The surface this binder covers, on an MGMT family protein from Geoglobus ahangari, is a small hydrophobic patch formed by helices and flanked by arginines, with a charged strand region to one side. The binder, a 79-residue minibinder, lays two helices and a loop across it.

Target sequence: MLERIIVKWDPSFVLEVEKGTVKRAYFGNEGDEIITTDFSKKLKKELRKYFKGTTTDFEWVNVEYPKSSERILKEVRKIPFGKTVTYGDLAKRLRTSPRAVGVALRMNRIPVIIPCHRVVAKRGLGGYSYGIEIKRKLLSLENP

Starting binder: MSLEERPLSRFDFAPGDDEDSFFREFDALTRRFRRELARDGITDRDEVERFLDDFFAEVFRRVERADAEYAAARAAASS

Computed backbone of the complex, before any changes:
Amino acid sequence: MLERIIVKWDPSFVLEVEKGTVKRAYFGNEGDEIITTDFSKKLKKELRKYFKGTTTDFEWVNVEYPKSSERILKEVRKIPFGKTVTYGDLAKRLRTSPRAVGVALRMNRIPVIIPCHRVVAKRGLGGYSYGIEIKRKLLSLENP
Amino acid sequence: MSLEERPLSRFDFAPGDDEDSFFREFDALTRRFRRELARDGITDRDEVERFLDDFFAEVFRRVERADAEYAAARAAASS
């Protein structure tokens, strides 16, 4: 059964979960909440803490990766709450290019859990598939 | 020409002076691709995501190749 977790924020954060795995997440356009498992109950609880600015770790959360970007997105998940890395730093670690990293990050359908907002340009925030203002708000939340 | 091929046929993957410019153009290309999918009646979210995954994967490969070729050319010129 498909579950839908809705976490209140501005805008609200919505996750779609199937069989204990997060399939996608997005901001706004909520639909009905459907929570039937302990996994989703725990995840909602942890996300409520996160959106209040509490240091929270989501490495325990099973996610569905796009195959071509899985390696890069797994590395992104290692960036701690309140910290950032540049596209270049990540590219060096992964033995690829900063532009290739930027393309891979755009494949992420599960923001926050896979914290692509923590990857920034050398000068400025860089881009964000969910809108630069949301990226700014997430970074401010993590490092007020 | 297929839907996923059309946006890529005129896109310049060569490294430029400004990464921000590349991503602005790439984001515009992606928005165009989404509009073309919708125009062709491809609106089911899972189907759109599969087309986007293939589109992004190809862009990723072309960008990696272009950047690797540029780096190799610079190394050869400096030897």

All the structures and changes in binding here come from computer modelling of the interface, and none is measured. Substitutions are always in the binder. Residues numbered above 79 are the target's, and its lower-numbered residues are flagged as they appear.

At the outset, the binder's second helix lays Phe22, Phe23 and Phe26 along the target helix running from Arg99 to Arg106. Its third helix covers the hydrophobic patch with Phe56, Val59, Phe60 and Val63, and has charged residues on either side. Each step is compared with the current lead, initially this design.

We begin with Phe23Leu/Ala66Ile. Phe23 lies against Arg99, Gly102 and Arg106, while Ala66 only grazes Arg99. The pair is predicted to improve binding and becomes the current lead. Leu23 keeps Gly102 and Arg106, and Ile66 remains peripheral. Nearby, the binder's Ala14 gains a backbone hydrogen bond to Arg99, Glu19 reaches Pro98, and Asp27 settles against Arg106. The smaller leucine may let the helix seat better, though either substitution could be responsible.

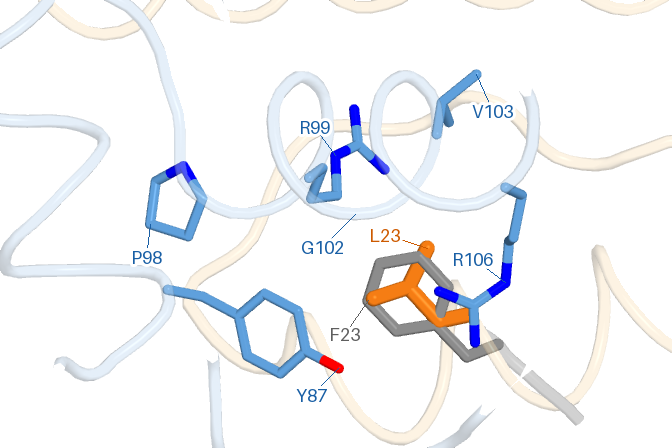
Phe23Leu near target Arg99, Gly102 and Arg106, with the old side chain in gray, the new in orange and target residues in blue. Only one of the repeated predictions is pictured each time, with dashes for its possible hydrogen bonds; a bond that most other predictions lack is treated as absent in the text.

Next comes Phe22Leu/Leu23Trp/Val59Ile/Glu64Val. Phe22 rests on Arg99, Leu23 on Gly102 and Arg106, and Val59 on Val103; Glu64 bonds to the target's Arg71 and Thr96. Predicted affinity decreases sharply. Leu22 and Ile59 keep their partners, but Trp23 leaves Gly102 for Tyr87, Gly127 and Tyr128, and Glu19 loses Pro98 and Arg99. Valine cannot make the polar bonds of Glu64. That loss and the bulk of tryptophan are both plausible causes.

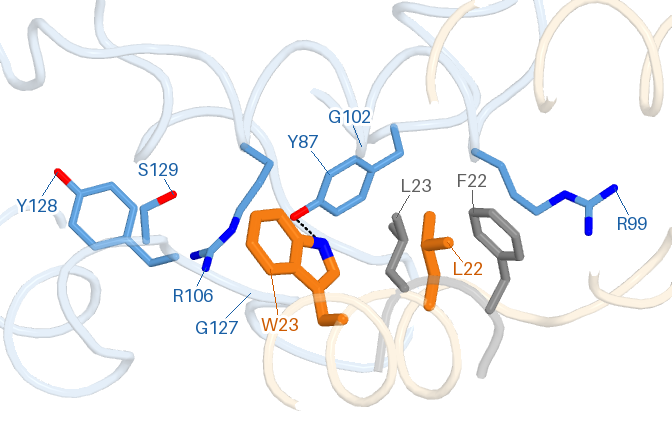
Leu23Trp and Phe22Leu with target Tyr87, Arg99, Gly102, Arg106 and Tyr128.

In Asp20Ser/Phe22Val/Asp46Glu/Asp67Asn, Asp20 is marginal, Phe22 covers Arg99, and Asp46 pairs with the target's Arg24. Asp67 hydrogen-bonds to Ser97 and forms a salt bridge with Arg99. The set is predicted to be strongly deleterious. No reliable bound arrangement emerges, so there are no new contacts to read. Removing both a ring and a negative charge from around Arg99 may be the trouble.

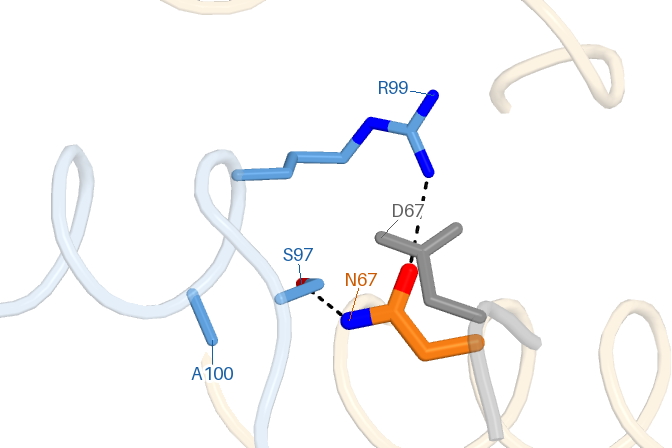
Asp67Asn with target Ser97, Arg99 and Ala100.

Phe26Met/Phe56Ile/Phe60Tyr/Glu64Gln alters three rings: Phe26 on Val103 and Arg106, Phe56 on Arg106 and Met107, and Phe60 on the target's Ile72, Ala100 and Ala104. It also neutralizes Glu64, the partner of target Arg71 and Thr96. This is predicted to impair binding. Tyr60 keeps the same neighbors, but Met26 makes only slight contact, Ile56 retains just Met107, and Gln64 loses the polar bonds. Several modest losses may add up.

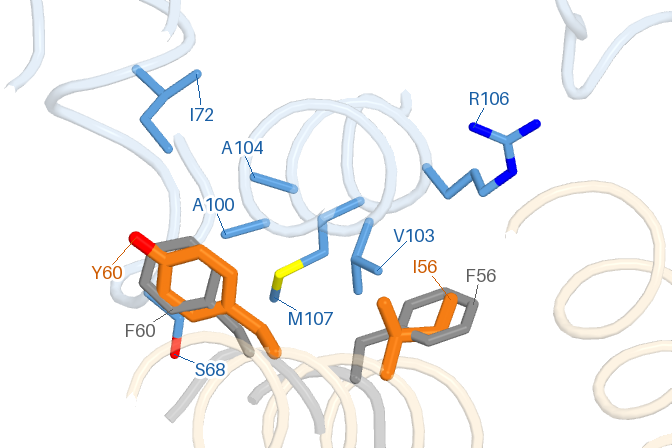
Phe60Tyr and Phe56Ile with target Ile72, Ala100, Ala104, Arg106 and Met107.

Leu23Ile/Phe26Met changes two neighbors of Arg106, which also touch Gly102 and Val103 respectively. Predicted affinity decreases. Met26 keeps both partners, whereas Ile23 moves toward Gly126 and Gly127 and makes a backbone hydrogen bond with Arg106. Glu19 comes away from Pro98 and Arg99. Isoleucine branches closer to the backbone than leucine and may fit less well over Gly102, although methionine could share the blame.

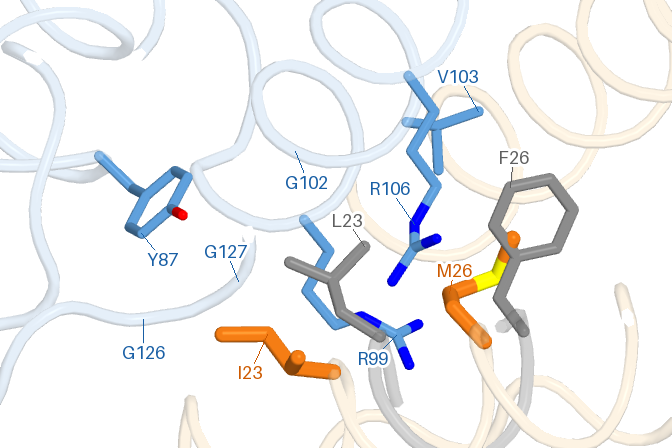
Leu23Ile and Phe26Met with target Gly102, Val103, Arg106, Gly126 and Gly127.

Now take Phe22Leu/Glu49Tyr/Asp53Phe/Ala57Ile. Phe22 touches Arg99, Glu49 bridges the target's Arg24 and Arg109, Asp53 also pairs with Arg109, and Ala57 skims the target's Ser68 and Met107. The step is predicted to impair binding severely, and the model finds no dependable placement for the binder. A likely contributor is the replacement of two carboxylates with uncharged rings, which deprives Arg109 of both its acidic partners.

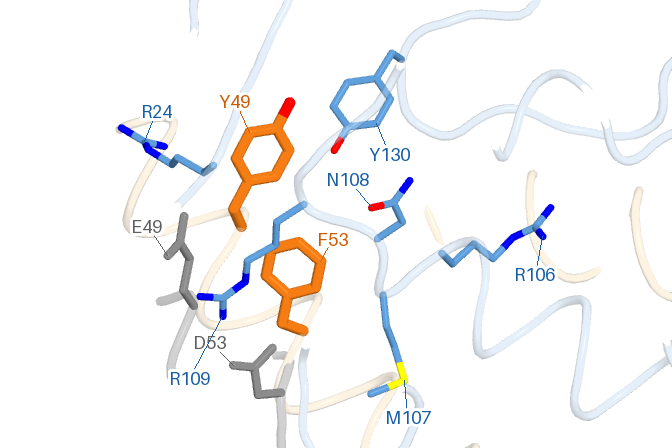
Asp53Phe and Glu49Tyr with target Arg24, Met107 and Arg109.

Glu19Asp/Asp20Gln/Leu23Ile/Asp27Ser runs along the second helix. Glu19 lies on Pro98 and Arg99, Asp20 brushes Tyr87 and Ala121, Leu23 covers Gly102 and Arg106, and Asp27 pairs with Arg106. Predicted affinity falls steeply. Positions 19, 20 and 23 all lose consistent contact, and Ser27 hardly reaches Arg106. With a shorter side chain at 19 and no charge at 27, this stretch seems to lose much of its hold.

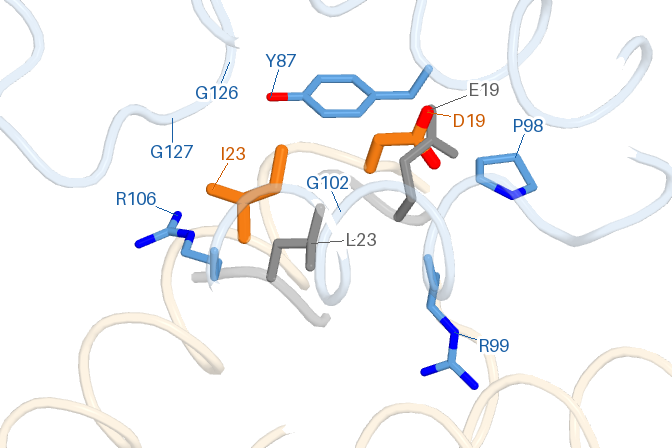
Leu23Ile and Glu19Asp with target Pro98, Arg99, Gly102 and Arg106.

The following step is Glu49Asp/Phe56Tyr, where Glu49 links the target's Arg24 and Arg109, and Phe56 lies against Arg106 and Met107. It is predicted to be neutral, and the current lead stays. Asp49 preserves both salt bridges, and Tyr56 keeps Met107, though not Arg106. Charge appears to matter more than length at 49.

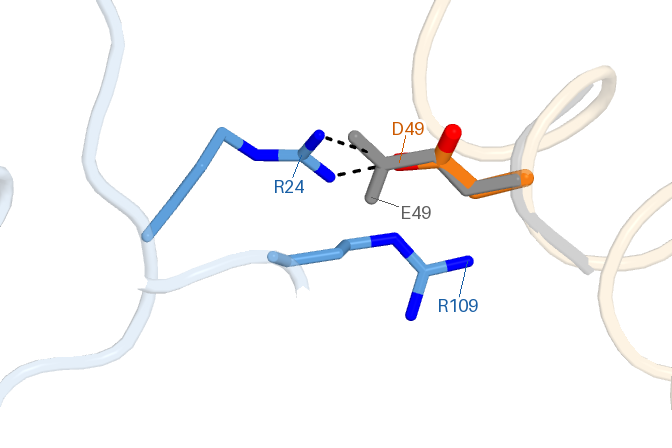
Glu49Asp with target Arg24 and Arg109.

Phe26Glu/Asp27Gly/Arg45Tyr/Phe60Ile involves both helices. Phe26 touches Val103 and Arg106, Asp27 pairs with Arg106, Arg45 pairs with the target's Glu16, and Phe60 sits on the target's Ile72, Ala100 and Ala104. The combination is predicted to be highly deleterious. The binder shifts: Glu26 takes over the Arg106 salt bridge but leaves Val103, Tyr45 loses the Glu16 pairing, and Ile60 meets Val103 and Ala104. One new ion pair apparently cannot offset the rest, and glycine may also weaken the helix.

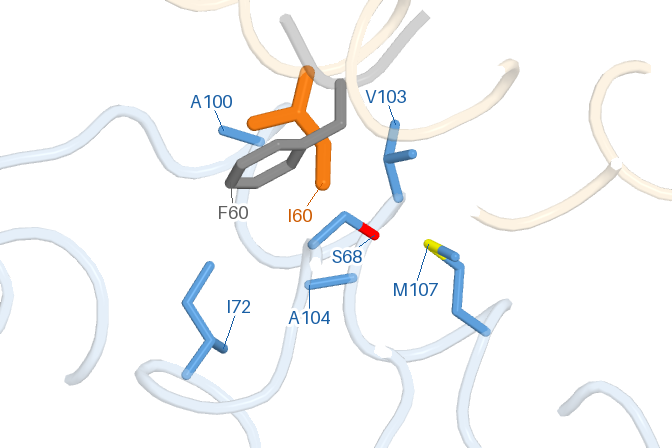
Phe60Ile with target Ile72, Ala100, Val103 and Ala104.

Consider Ala14Lys/Arg45Asn/Ala57Gln/Glu64Gly. Ala14 bonds to Arg99 through its backbone and Ala57 is marginal; Arg45 pairs with the target's Glu16, and Glu64 with its Arg71 and Thr96. A large decrease in affinity is predicted. Asn45 and Gly64 no longer engage the target, Gln57 adds nothing, and both Lys14 and the binder's Phe13 lack the backbone bonds to Arg99. Losing polar anchors at widely separated sites probably explains the drop.

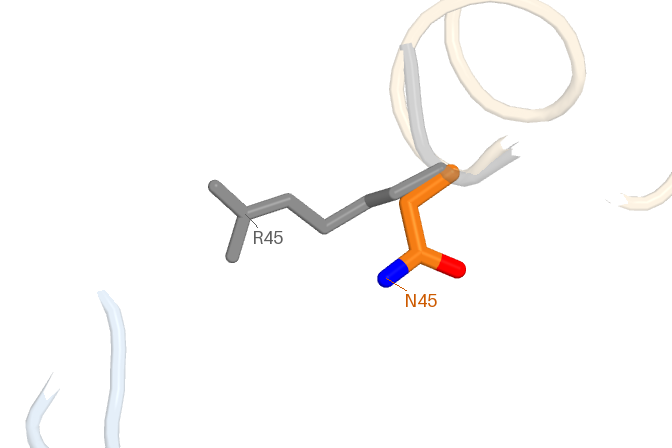
Arg45Asn, with the old binder overlaid on the new pose and no target residue near enough to draw.

Then we have Phe26Leu/Arg39Ala/Phe55Tyr/Phe60Leu. Phe26 lies on Val103 and Arg106, and Phe60 on the target's Ile72, Ala100 and Ala104, while Arg39 and Phe55 make no lasting contact. The set is predicted to be beneficial, and all four substitutions pass into the current lead. Leu60 now meets the target's Ser68, Ala100 and Val103, Leu26 touches its partners only lightly, and Ala39 and Tyr55 stay off the interface. The contacts do not readily explain the gain; leucine may suit the patch, or the binder's own packing may change.

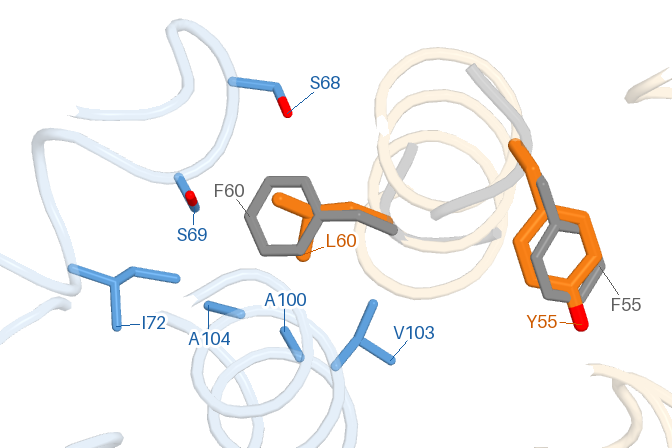
Phe60Leu and Phe55Tyr with target Ser68, Ile72, Ala100 and Val103.

Glu19Leu/Phe56Leu replaces the glutamate on Pro98 and Arg99 and the ring on Arg106 and Met107. Here predicted affinity decreases. Leu19 keeps its neighbors and adds Tyr87, while Leu56 holds only Met107. The added hydrophobic contact may not repay the loss of a negative charge near Arg99, or of the broad ring at 56.

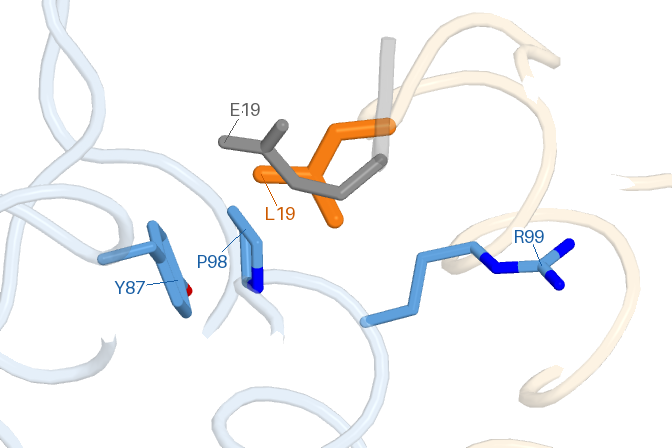
Glu19Leu with target Tyr87, Pro98 and Arg99.

With Phe56Tyr/Ile66Leu, the starting contacts are Phe56 against Arg106 and Met107, and Ile66 just within reach of Arg99. Predicted binding is essentially unchanged, so the current lead is retained. Both new residues reproduce the old contacts. Tyrosine at 56 has now appeared in neutral steps, and isoleucine and leucine in deleterious ones, which suggests a preference for a ring.

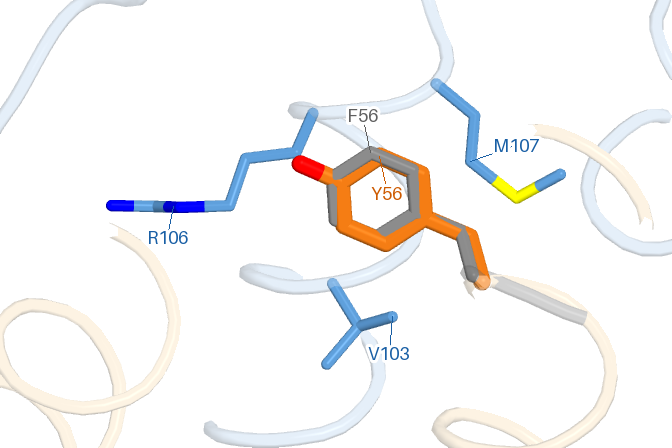
Phe56Tyr with target Val103, Arg106 and Met107.

Phe22Thr/Asp67Ser changes two partners of Arg99: the ring against it, and the carboxylate that also bonds to Ser97. The pair is predicted to impair binding greatly. Thr22 still touches Arg99 and Ser67 keeps the hydrogen bond to Ser97, but the salt bridge is gone, and the binder's Phe13 and Glu19 lose Arg99 too. The ring and the charge may together hold this arginine in place for its other partners.

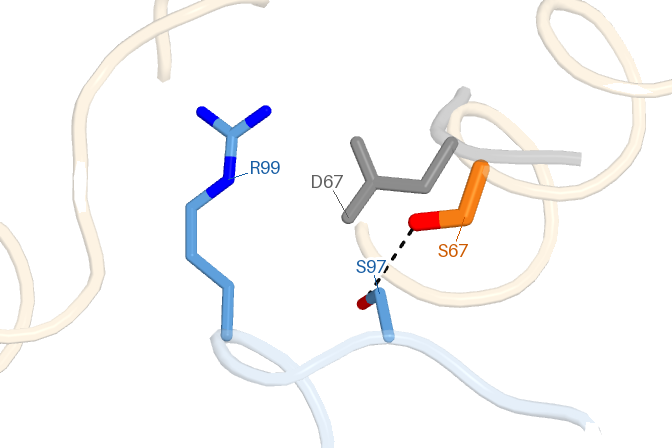
Asp67Ser with target Ser97 and Arg99.

In Pro15Gln/Leu26Gln/Asp27Ser/Glu49Leu, Pro15 grazes Arg99 and Leu26 grazes Val103 and Arg106. Asp27 pairs with Arg106, and Glu49 with the target's Arg24 and Arg109. Predicted affinity drops markedly. Gln15 makes no contact, Gln26 leans on Arg106, Ser27 offers it only a hydrogen bond, and Leu49 touches only target Arg24. Neutral side chains seem to be poor replacements for acids facing these arginines.

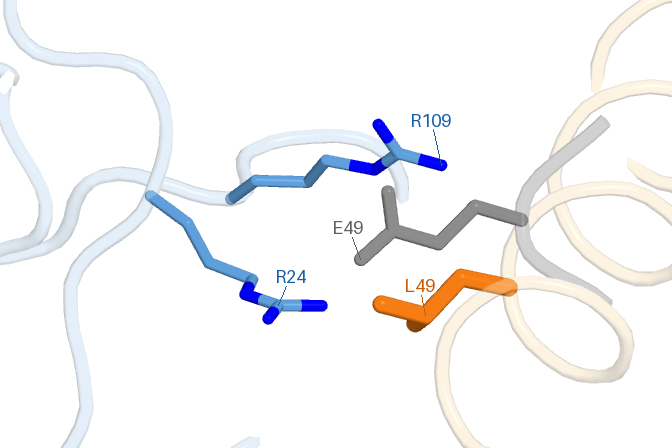
Glu49Leu with target Arg24 and Arg109.

Ala14Asp/Thr30Ile takes a loop residue whose backbone bonds to Arg99 and a helix residue with no regular target contact. It is predicted to be strongly deleterious. Ile30 gains Arg106, but Asp14 disengages, and Glu19 loses Pro98 and Arg99. An acid near an arginine is evidently not enough; aspartate may reshape a loop that binds through its backbone, though the isoleucine's effect cannot be separated.

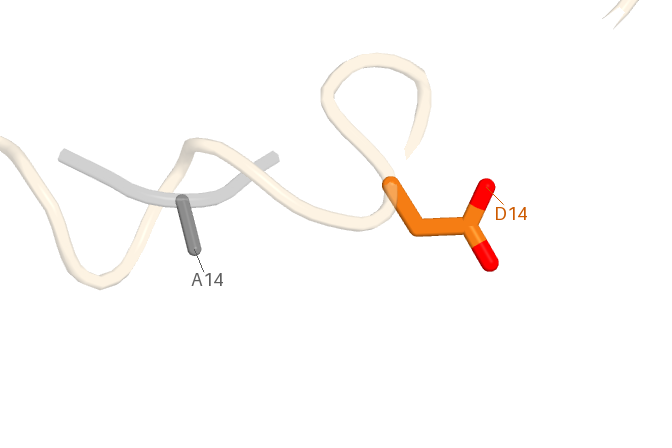
Ala14Asp, with the old binder superposed on the new pose and no target residue within drawing range.

We turn to Ala14Leu/Glu19Arg/Arg45Leu/Asp53Ser. Ala14 bonds to Arg99, Glu19 lies on Pro98 and Arg99, Arg45 pairs with the target's Glu16, and Asp53 with Arg109. Affinity is predicted to decrease substantially. Leu14 keeps the backbone bond, but Phe13 loses its own, and the salt bridges at 45 and 53 vanish. Arg19 adds Tyr87 while bringing positive charge beside Arg99. Poorer charge matching probably outweighs a new salt bridge between the binder's Asp17 and Arg99.

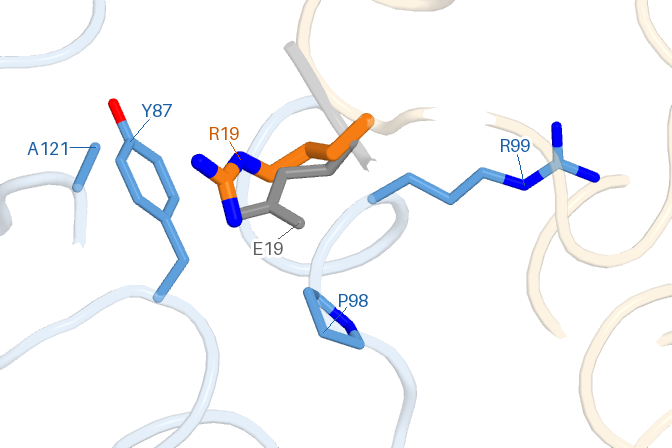
Glu19Arg with target Tyr87, Pro98, Arg99 and Ala121.

Glu19Met/Ser21Pro/Leu23Met/Arg74Ser alters Glu19, on Pro98 and Arg99, and Leu23, on Gly102 and Arg106, along with two residues away from the target. This is predicted to impair binding. Both methionines reach Tyr87, and Met23 trades Arg106 for Gly126 and Gly127. Pro21 and Ser74 make no contact, and in the binder's loop a backbone bond to Arg99 moves from Ala14 to Phe11. The lost charge at 19 or a proline in the helix could account for the decline.

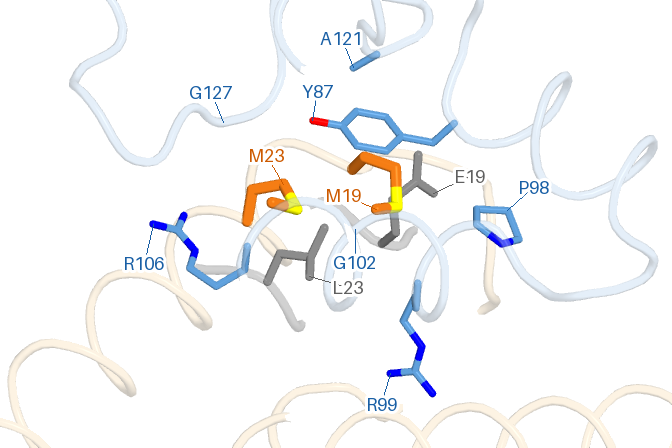
Leu23Met and Glu19Met with target Tyr87, Pro98, Arg99, Gly102 and Arg106.

Ala14Glu/Asp67Met changes the loop residue bonded to Arg99 and the aspartate that holds Ser97 and Arg99. Predicted affinity decreases greatly. Met67 lies against both residues but supplies neither the hydrogen bond nor the salt bridge. Glu14 only skims Arg99, and Phe13 also loses its backbone bond, although Asp17 gains one. Simply filling the space at 67 appears insufficient, with the loop change a possible second cause.

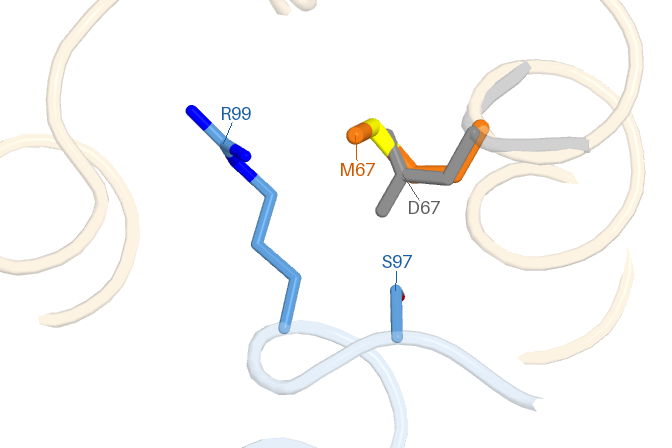
Asp67Met with target Ser97 and Arg99.

The best design overall carries Phe23Leu/Phe26Leu/Arg39Ala/Phe55Tyr/Phe60Leu/Ala66Ile. Its interface is modelled with confidence, and it is predicted to bind better than the starting design.

Final binder: MSLEERPLSRFDFAPGDDEDSFLRELDALTRRFRRELAADGITDRDEVERFLDDYFAEVLRRVERIDAEYAAARAAASS

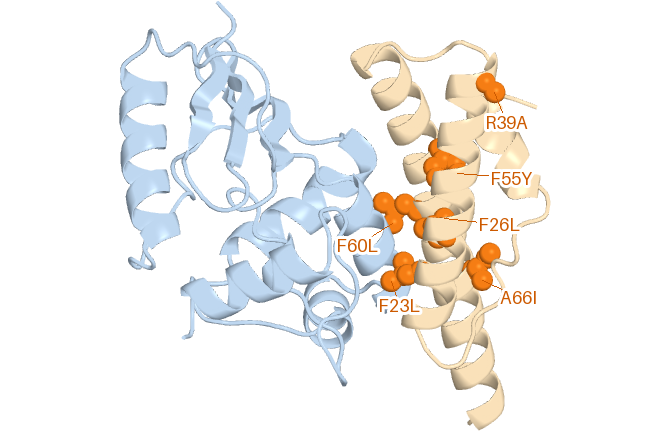
The whole final complex, with the target in pale blue, the binder in pale orange and side chains that differ from the start as orange spheres.

So what does this target want? Since substitutions always came in groups, each preference is an inference. The predictions favor a hydrophobic center of moderate bulk: binder Leu23 over Gly102 and Arg106, Val59, Leu60 and Val63 around Ala100 and Val103, and phenylalanine or tyrosine at 56 against Met107. Leucine suffices at 26.

Around that center, the predictions favor acids facing the target's arginines: Asp27 for Arg106, Asp46 for target Arg24, glutamate or aspartate at 49 for target Arg24 and Arg109, and Asp53 for Arg109. The binder's Arg45 complements the target's Glu16, and its Glu64 bonds to Thr96. Arg99 gets the most attention, from Asp67, which also holds Ser97, from Phe22 and Glu19, and from the loop backbone at Phe13 and Ala14.

The predictions disfavor designs that neutralize those charges, shrink Phe22, replace Ala14, make 56 aliphatic, or put tryptophan, isoleucine or methionine at 23. Extra contacts toward Tyr87 are not predicted to make up for those changes.